Q: The target is a DUF4894 domain-containing protein from Pseudothermotoga, possibly one domain of it: MVAHKGRLWWVGRSGELLEVARTQDVLSKAYVSGLEIVNARLDESSLHLIEKLKPALDSLYIVEVIPNEKRVMLLKGVSLRFNDWEDLLRNLQALPEAIKRMEPRGEYFLSPQGLFYKLRGGDDEKR

The starting design is a 64-residue minibinder: MKLTYEEKEFMVDHFMSMRKKRRKEILDNMSDEEIRELYKLVKDVKGLPDDMSLEEFKEWAVNN

Backbone model:
């Protein structure tokens, strides 16, 4: 799914917006934000990026993928940052156990070596 | 569709883990019936009062 004009959309194989996601999918499936969409179609670079990031989009623990920030939102309201998408992709299998140790609404950094560092605790401001 | 409590918890966690701007946009594009169904789901998981108006629930769902 991709975010466009306040809605989440399913995308076709060639980058076309097919249909608005149903509420059950909105509440259970990862989406990508911040992509450029012209005439109801993703450009080629965005489509390539989605294909590269498909393993992350298929994760049950990822809620939002934010390409322009090298950042994902996880369950528990956790924000995860990293230097390169390959660092995330290489460590997707670690997310289930790592999330258990994370503070709700915290901010974390994932290193190239697969280590998760707390950048900010979960209650630094009102939720 | 019948959901287990664990499935409800997951869906609520997923929605509440979105950034506030995204939750607001999604809620603003839902019908009243969709918002009522979401309220029922969130209420069961978070223990919300039974008497929230849809507008009160939308404000809670954006700000929490």
């Amino acid at each position: 799914m991709v975010a466009h004009k306040g809605r989440l959309w399913w995308v076709g194989r060639s980058g076309e917006l097919l249909e608005v996601a149903r509420t059950q999918d909105v509440l259970s499936k990862a989406y990508v934000s911040g992509l450029e969409i012209v005439n109801a179609r993703l450009d080629e670079s965005s489509l390539h990026l989605i294909e590269k990031l498909k393993p992350a989009l298929d994760s049950l623990y990822i809620v939002e993928v934010i390409p322009n920030e090298k950042r994902v939102m996880l369950l528990k309201g956790v924000s995860l940052r990293f230097n390169d998408w390959e660092d995330l992709l290489r460590n997707l299998q670690a997310l289930p156990e790592a999330i258990k140790r994370m503070e709700p609404r915290g901010e974390y950094f994932l290193s190239p070596q697969g280590l998760f560092y707390k950048l900010r605790g979960g209650d630094d401001e009102k939720r | 569709m019948k959901l287990t409590y664990e499935e409800k918890e997951f869906m609520v966690d997923h929605f509440m883990s979105m950034r506030k701007k995204r939750r607001k946009e999604i809620l603003d594009n839902m019908s009243d019936e969709e918002i009522r169904e979401l309220y029922k789901l969130v209420k069961d998981v978070k223990g919300l009062p039974d008497d929230m108006s849809l507008e009160e629930f939308k404000e809670w769902a954006v700000n929490n």

How does it sit on the target?

A: Everything said here about structures and binding comes from computed predictions, not measurements. The binder's first helix lays Phe10, Met11, His14 and Phe15 over a patch formed by target Leu27, Ser28, Val63 and Leu75, while its Asp13 and Ser17 hydrogen-bond to the target backbone. In the following loop, binder Arg19 pairs with target Glu64 and Glu69. The second helix runs past target Tyr31, Val26, Gly6 and Arg7. This design is the first template, meaning the best so far, on which substitutions are made.

Q: What happens in the trial of Phe10→Ile + Ile26→Leu + Asn29→Leu + Met30→Ile?

A: It ranks far worse. Ile10 loses the ring's packing against target Ser28 and Leu75. Leu29 still touches target Arg7 but cannot make asparagine's hydrogen bonds, while positions 26 and 30 keep their partners. Either loss could contribute.

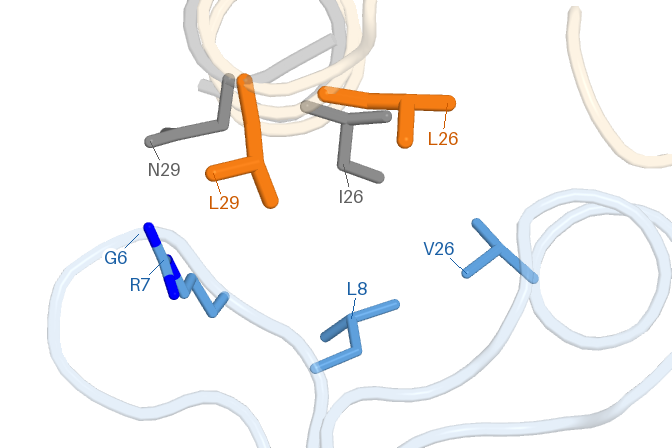
Asn29→Leu and Ile26→Leu near target Gly6, Arg7, Leu8 and Val26, with old side chains gray, new ones orange and target residues blue. Here and below, any dashes link polar atoms that lie close in one sampled model; the description keeps to bonds found in a majority of the models.

Q: And Asp13→Ile + Arg19→Glu + Arg22→Gln + Asn63→Gln?

A: These are predicted to weaken binding greatly. Glu19 gains a salt bridge to target Arg71, but puts a negative charge beside target Glu64 and Glu69, which probably repel it. Ile13 also gives up the hydrogen bond to the backbone of target Lys76.

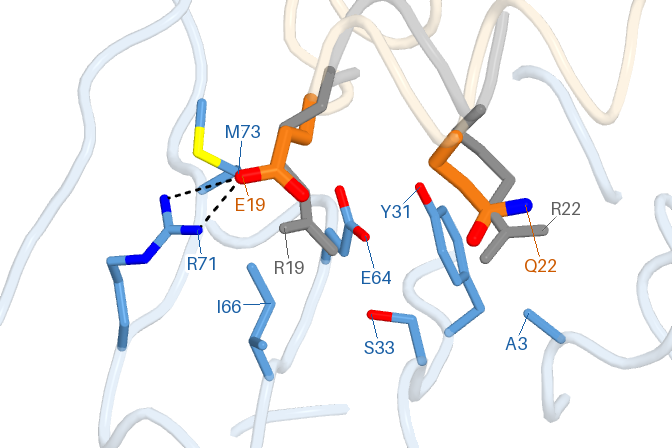
Arg19→Glu and Arg22→Gln near target Tyr31, Ser33, Glu64 and Arg71.

Q: How does His14→Arg + Glu25→Phe fare?

A: It is predicted to bind much worse. Arg14 keeps histidine's contacts and adds hydrogen bonds to the target backbone at Leu60 and Ile62, and Phe25 still rests on target Gly6. Binder Ser17 loses its bond to target Leu74, but the contacts hardly explain so large a drop.

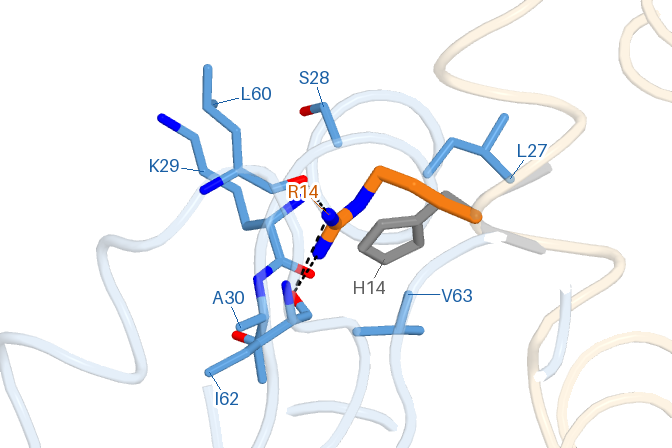
His14→Arg among target Leu27, Lys29, Leu60, Ile62 and Val63.

Q: What about Phe10→Asn + Phe15→Tyr + Met16→Tyr + Arg23→Gln?

A: This trial ranks worse. Tyr15 still covers target Leu27, but the small, polar Asn10 only grazes target Leu75, and hydrogen bonds to target Arg7 and Arg105 disappear elsewhere. Gln23 removes a positive charge near target Arg105, apparently without compensating.

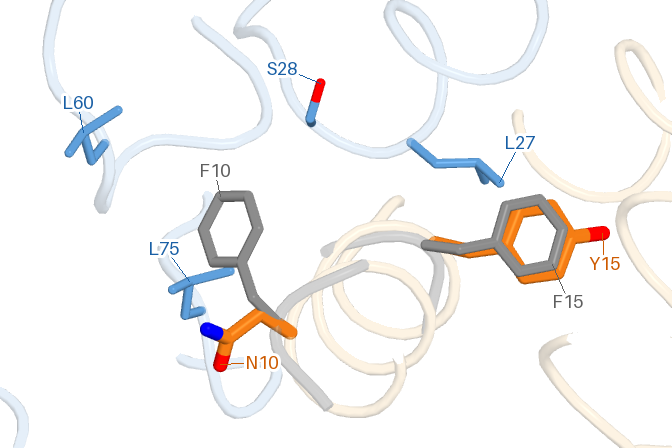
Phe10→Asn and Phe15→Tyr beside target Leu27, Ser28, Leu60 and Leu75.

Q: And Arg22→Leu + Leu41→Tyr?

A: The pair is predicted to diminish binding. Leu22 stays on target Tyr31 and adds target Ala3, while Tyr41, in the third helix, loses a faint touch on target Leu27. The contacts offer no clear cause.

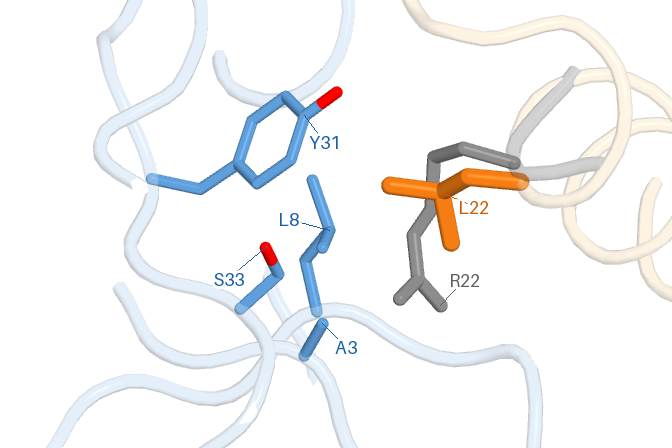
Arg22→Leu near target Ala3, Leu8, Tyr31 and Ser33.

Q: What does Arg22→Met + Glu34→Lys do?

A: It is predicted to strengthen binding and becomes the template. Met22 lies against target Ala3 as well as Tyr31, a surface that may suit a flexible, uncharged chain. Yet leucine makes the same contacts, and both Lys34 and Asn29 of the binder lose hydrogen bonds, so the source of the gain is uncertain.

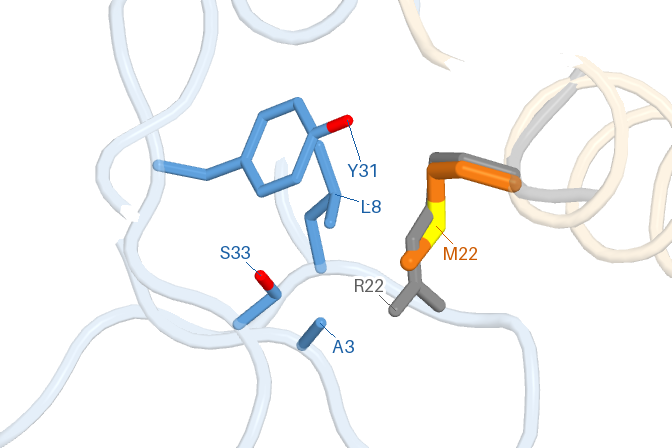
Arg22→Met near target Ala3, Leu8, Tyr31 and Ser33.

Q: And Met1→Gly + Leu3→Tyr, at the binder's N-terminus?

A: This ranks better, and both substitutions carry forward. Neither old residue has a lasting contact with the target, nor does Gly1. Tyr3 just brushes target Gln24, which binder Met11 stops packing against. Such small changes leave the improvement unexplained.

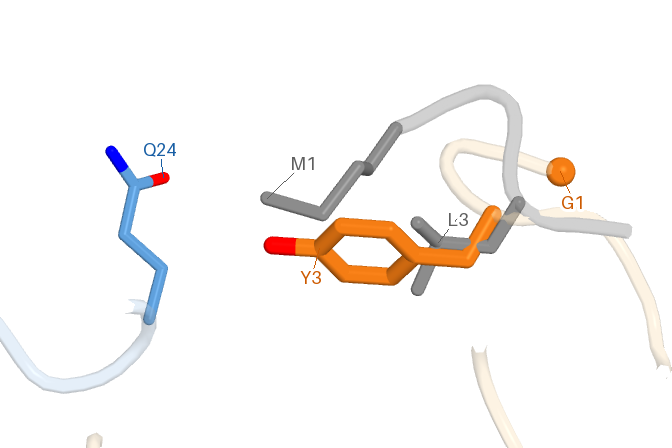
Leu3→Tyr and Met1→Gly with target Gln24.

Q: What comes of Asp13→Ser + Met22→Leu?

A: The design is predicted to bind far worse. Leu22 keeps target Tyr31, but the shorter Ser13 loses its packing against target Leu75 and its backbone hydrogen bond with target Lys76. Binder Ser17 also lets go of target Leu74, suggesting a looser hold on that stretch.

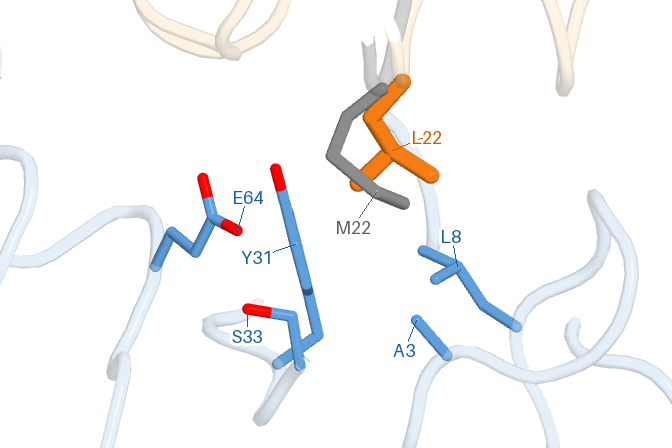
Met22→Leu near target Ala3, Tyr31, Ser33 and Glu64.

Q: How about Lys20→Arg + Met30→Phe + Arg36→Phe + Leu38→Val?

A: Together they are predicted to boost binding, giving a new template. Met30 has no stable contact, whereas Phe30 reaches from its loop onto target Thr23 and Val26. That added nonpolar packing is a plausible cause, though no trial isolates it. Val38 keeps target Leu27, Phe36 stays off the interface, and Arg20 approaches the like-charged target Arg105.

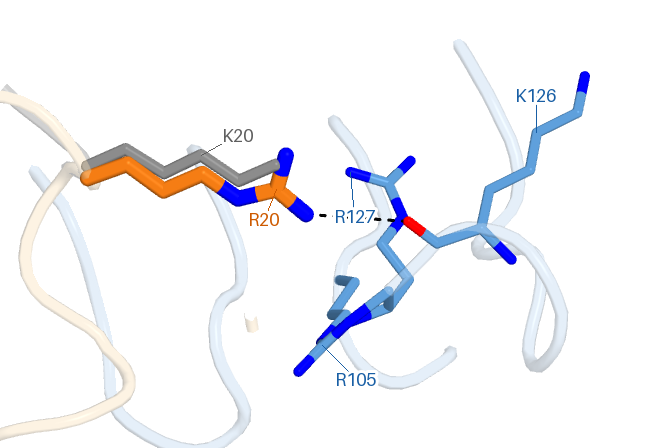
Lys20→Arg near target Arg105, Lys126 and Arg127.

Q: And His14→Thr + Asn64→Trp?

A: That ranks worse. The shorter Thr14 retains much of the packing but no longer reaches target Lys29 or bonds to its backbone. At the binder's C-terminus, Trp64 leans on target Arg105 where there was a backbone hydrogen bond. Either lost bond might matter.

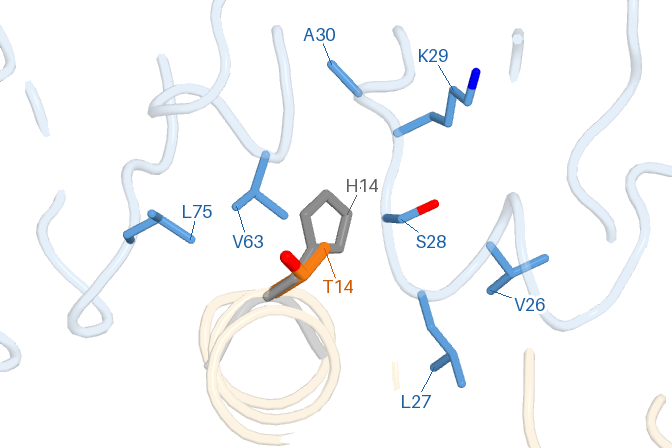
His14→Thr among target Leu27, Ser28, Lys29 and Val63.

Q: What about Ile26→Leu + Lys34→Glu?

A: Predicted binding is about the same, so the template stays. Glu34 forms a salt bridge with target Arg7. Meanwhile Leu26 trades target Val26 for that arginine, and binder Phe30 trades target Thr23 for it. Gains and losses may cancel.

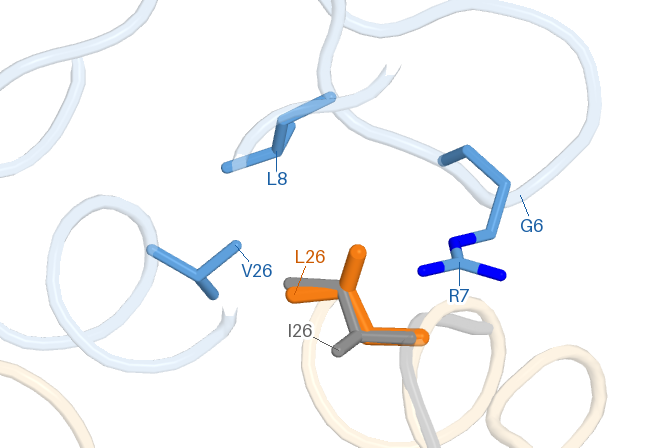
Ile26→Leu near target Gly6, Arg7, Leu8 and Val26.

Q: And Glu25→Pro + Asn29→Met?

A: These are predicted to weaken binding. Both positions keep their contacts around target Gly6 and Arg7, but binder Ile26 comes off target Val26. Proline lacks the backbone NH that a helix uses, so it may distort the second helix.

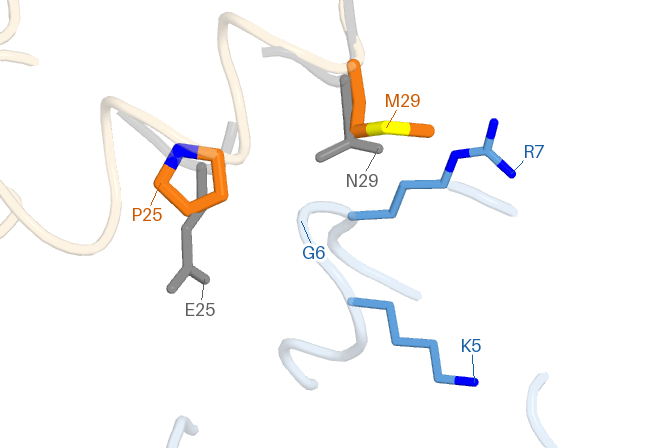
Asn29→Met and Glu25→Pro beside target Lys5, Gly6 and Arg7.

Q: How does Asp13→Arg + Phe15→Trp + Met22→Glu + Asn29→Phe turn out?

A: It ranks far worse. Glu22 leaves target Tyr31 and sits near the like-charged target Glu64. Arg13 loses the bond to target Lys76, and binder Phe10, Ser17 and Met18 lose contacts too. Trp15 keeps target Leu27 and Phe29 adds target Lys5, but repulsion and a loosened first helix probably outweigh that.

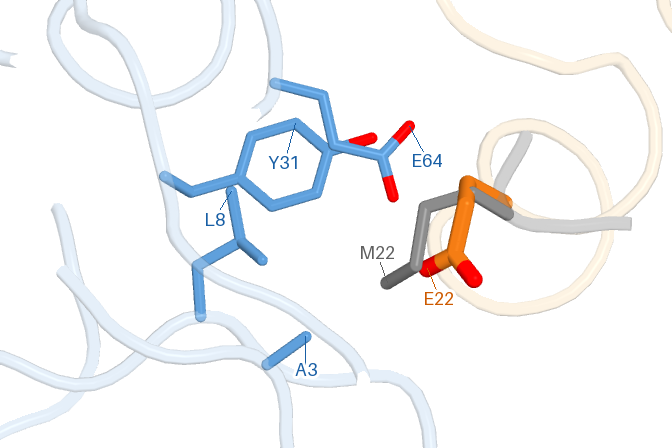
Met22→Glu near target Ala3, Leu8, Tyr31 and Glu64.

Q: And His14→Phe + Leu41→Ala?

A: This variant is predicted to bind worse. Phe14 extends the packing to target Leu75, but its ring cannot hydrogen-bond to the backbone of target Lys29. Ala41 loses a light contact with target Leu27. As with threonine, packing alone may not replace histidine.

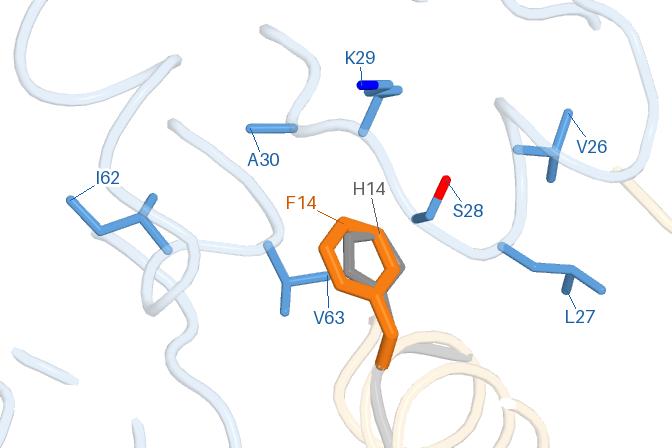
His14→Phe among target Leu27, Ser28, Lys29 and Val63.

Q: What does Ser17→Phe + Lys34→Ser do?

A: It is predicted to diminish binding. Ser17 hydrogen-bonds to the target backbone at Leu74, Lys76 and Gly77, whereas the bulky Phe17 only packs there and seems to push binder Asp13 away. Ser34 gains a hydrogen bond to target Thr23, apparently too little in return.

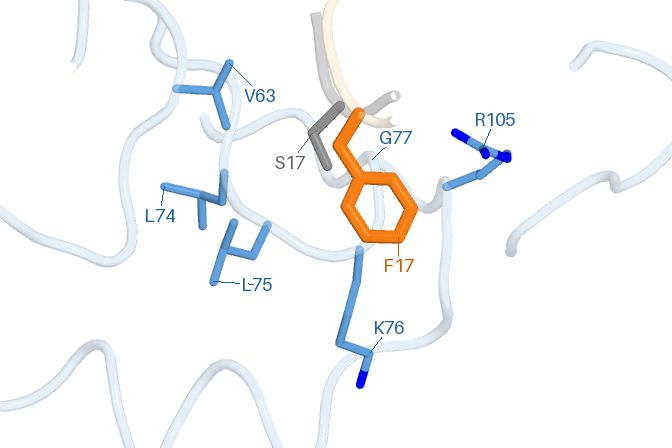
Ser17→Phe beside target Leu74, Leu75, Lys76 and Gly77.

Q: And Phe15→Lys + Met22→Leu + Asn29→Asp + Lys34→Thr?

A: It ranks much worse. The binder cannot be placed reliably, so its new contacts are unknown. In the template, Phe15 covers target Leu27, and a charged lysine would plausibly suit that nonpolar spot poorly, but any of the substitutions could contribute.

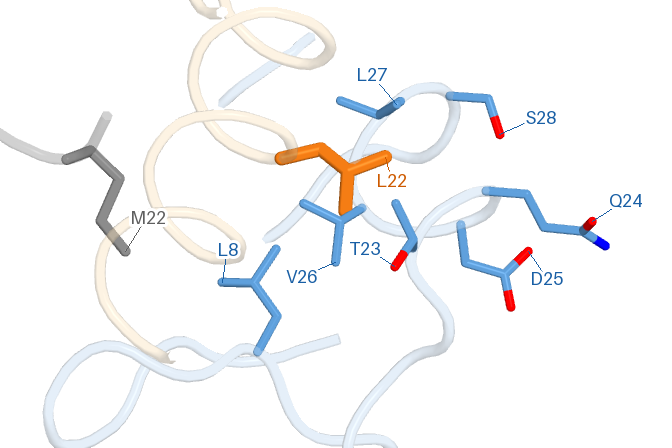
Met22→Leu, with the variant laid onto the template's pose, shown with target Leu8, Thr23, Val26 and Leu27.

Q: What about Met22→Phe + Glu25→Tyr?

A: The pair is predicted to bind worse. Phe22 spreads from target Tyr31 onto target Ala3 and Ser33, and Tyr25 bonds to the target backbone from His4 to Gly6. However, binder Arg19 loses its hydrogen bond to target Ser33 and its salt bridge to target Glu69, perhaps crowded by the ring at 22.

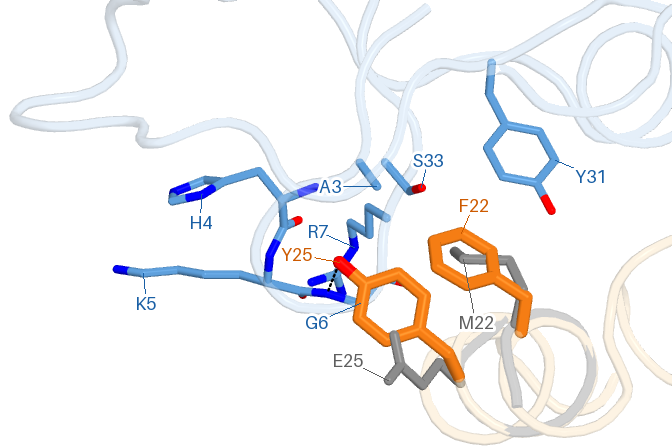
Met22→Phe and Glu25→Tyr near target Ala3, His4, Gly6, Tyr31 and Ser33.

Q: Which design is best overall?

A: The one carrying Met1→Gly + Leu3→Tyr + Lys20→Arg + Arg22→Met + Met30→Phe + Glu34→Lys + Arg36→Phe + Leu38→Val. It ranks far better than the start, and its interface is predicted with confidence.

Its sequence is: GKYTYEEKEFMVDHFMSMRRKMRKEILDNFSDEKIFEVYKLVKDVKGLPDDMSLEEFKEWAVNN

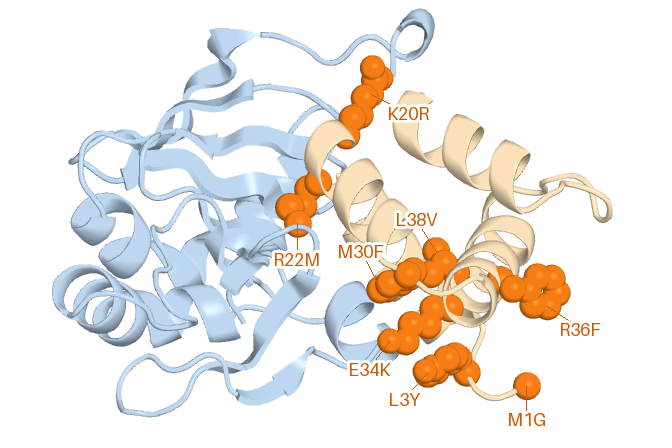
The whole final complex, with the target pale blue, the binder pale orange and side chains that differ from the start as orange spheres.

Q: So what does this target want from a binder?

A: Since substitutions come in groups, each preference is an inference. The predictions favor a first helix that covers target Leu27 and Leu75 with nonpolar side chains, namely binder Phe10, Met11 and Phe15. Alongside them, the binder's compact polar Asp13, His14 and Ser17 bond to the target backbone, and its Arg19 supplies positive charge opposite target Glu64 and Glu69. Further along, they favor flexible Met22 on target Tyr31, with binder Ile26 and Phe30 around target Val26. Position 34 appears to accept either charge.

They disfavor acidic residues at binder positions 19 and 22, losing the ring at 10 or 15, replacing Asp13 or His14, bulk at 17 and proline in the second helix. Extra contacts tend not to help when the backbone bonds of the first helix or the pairing of Arg19 give way.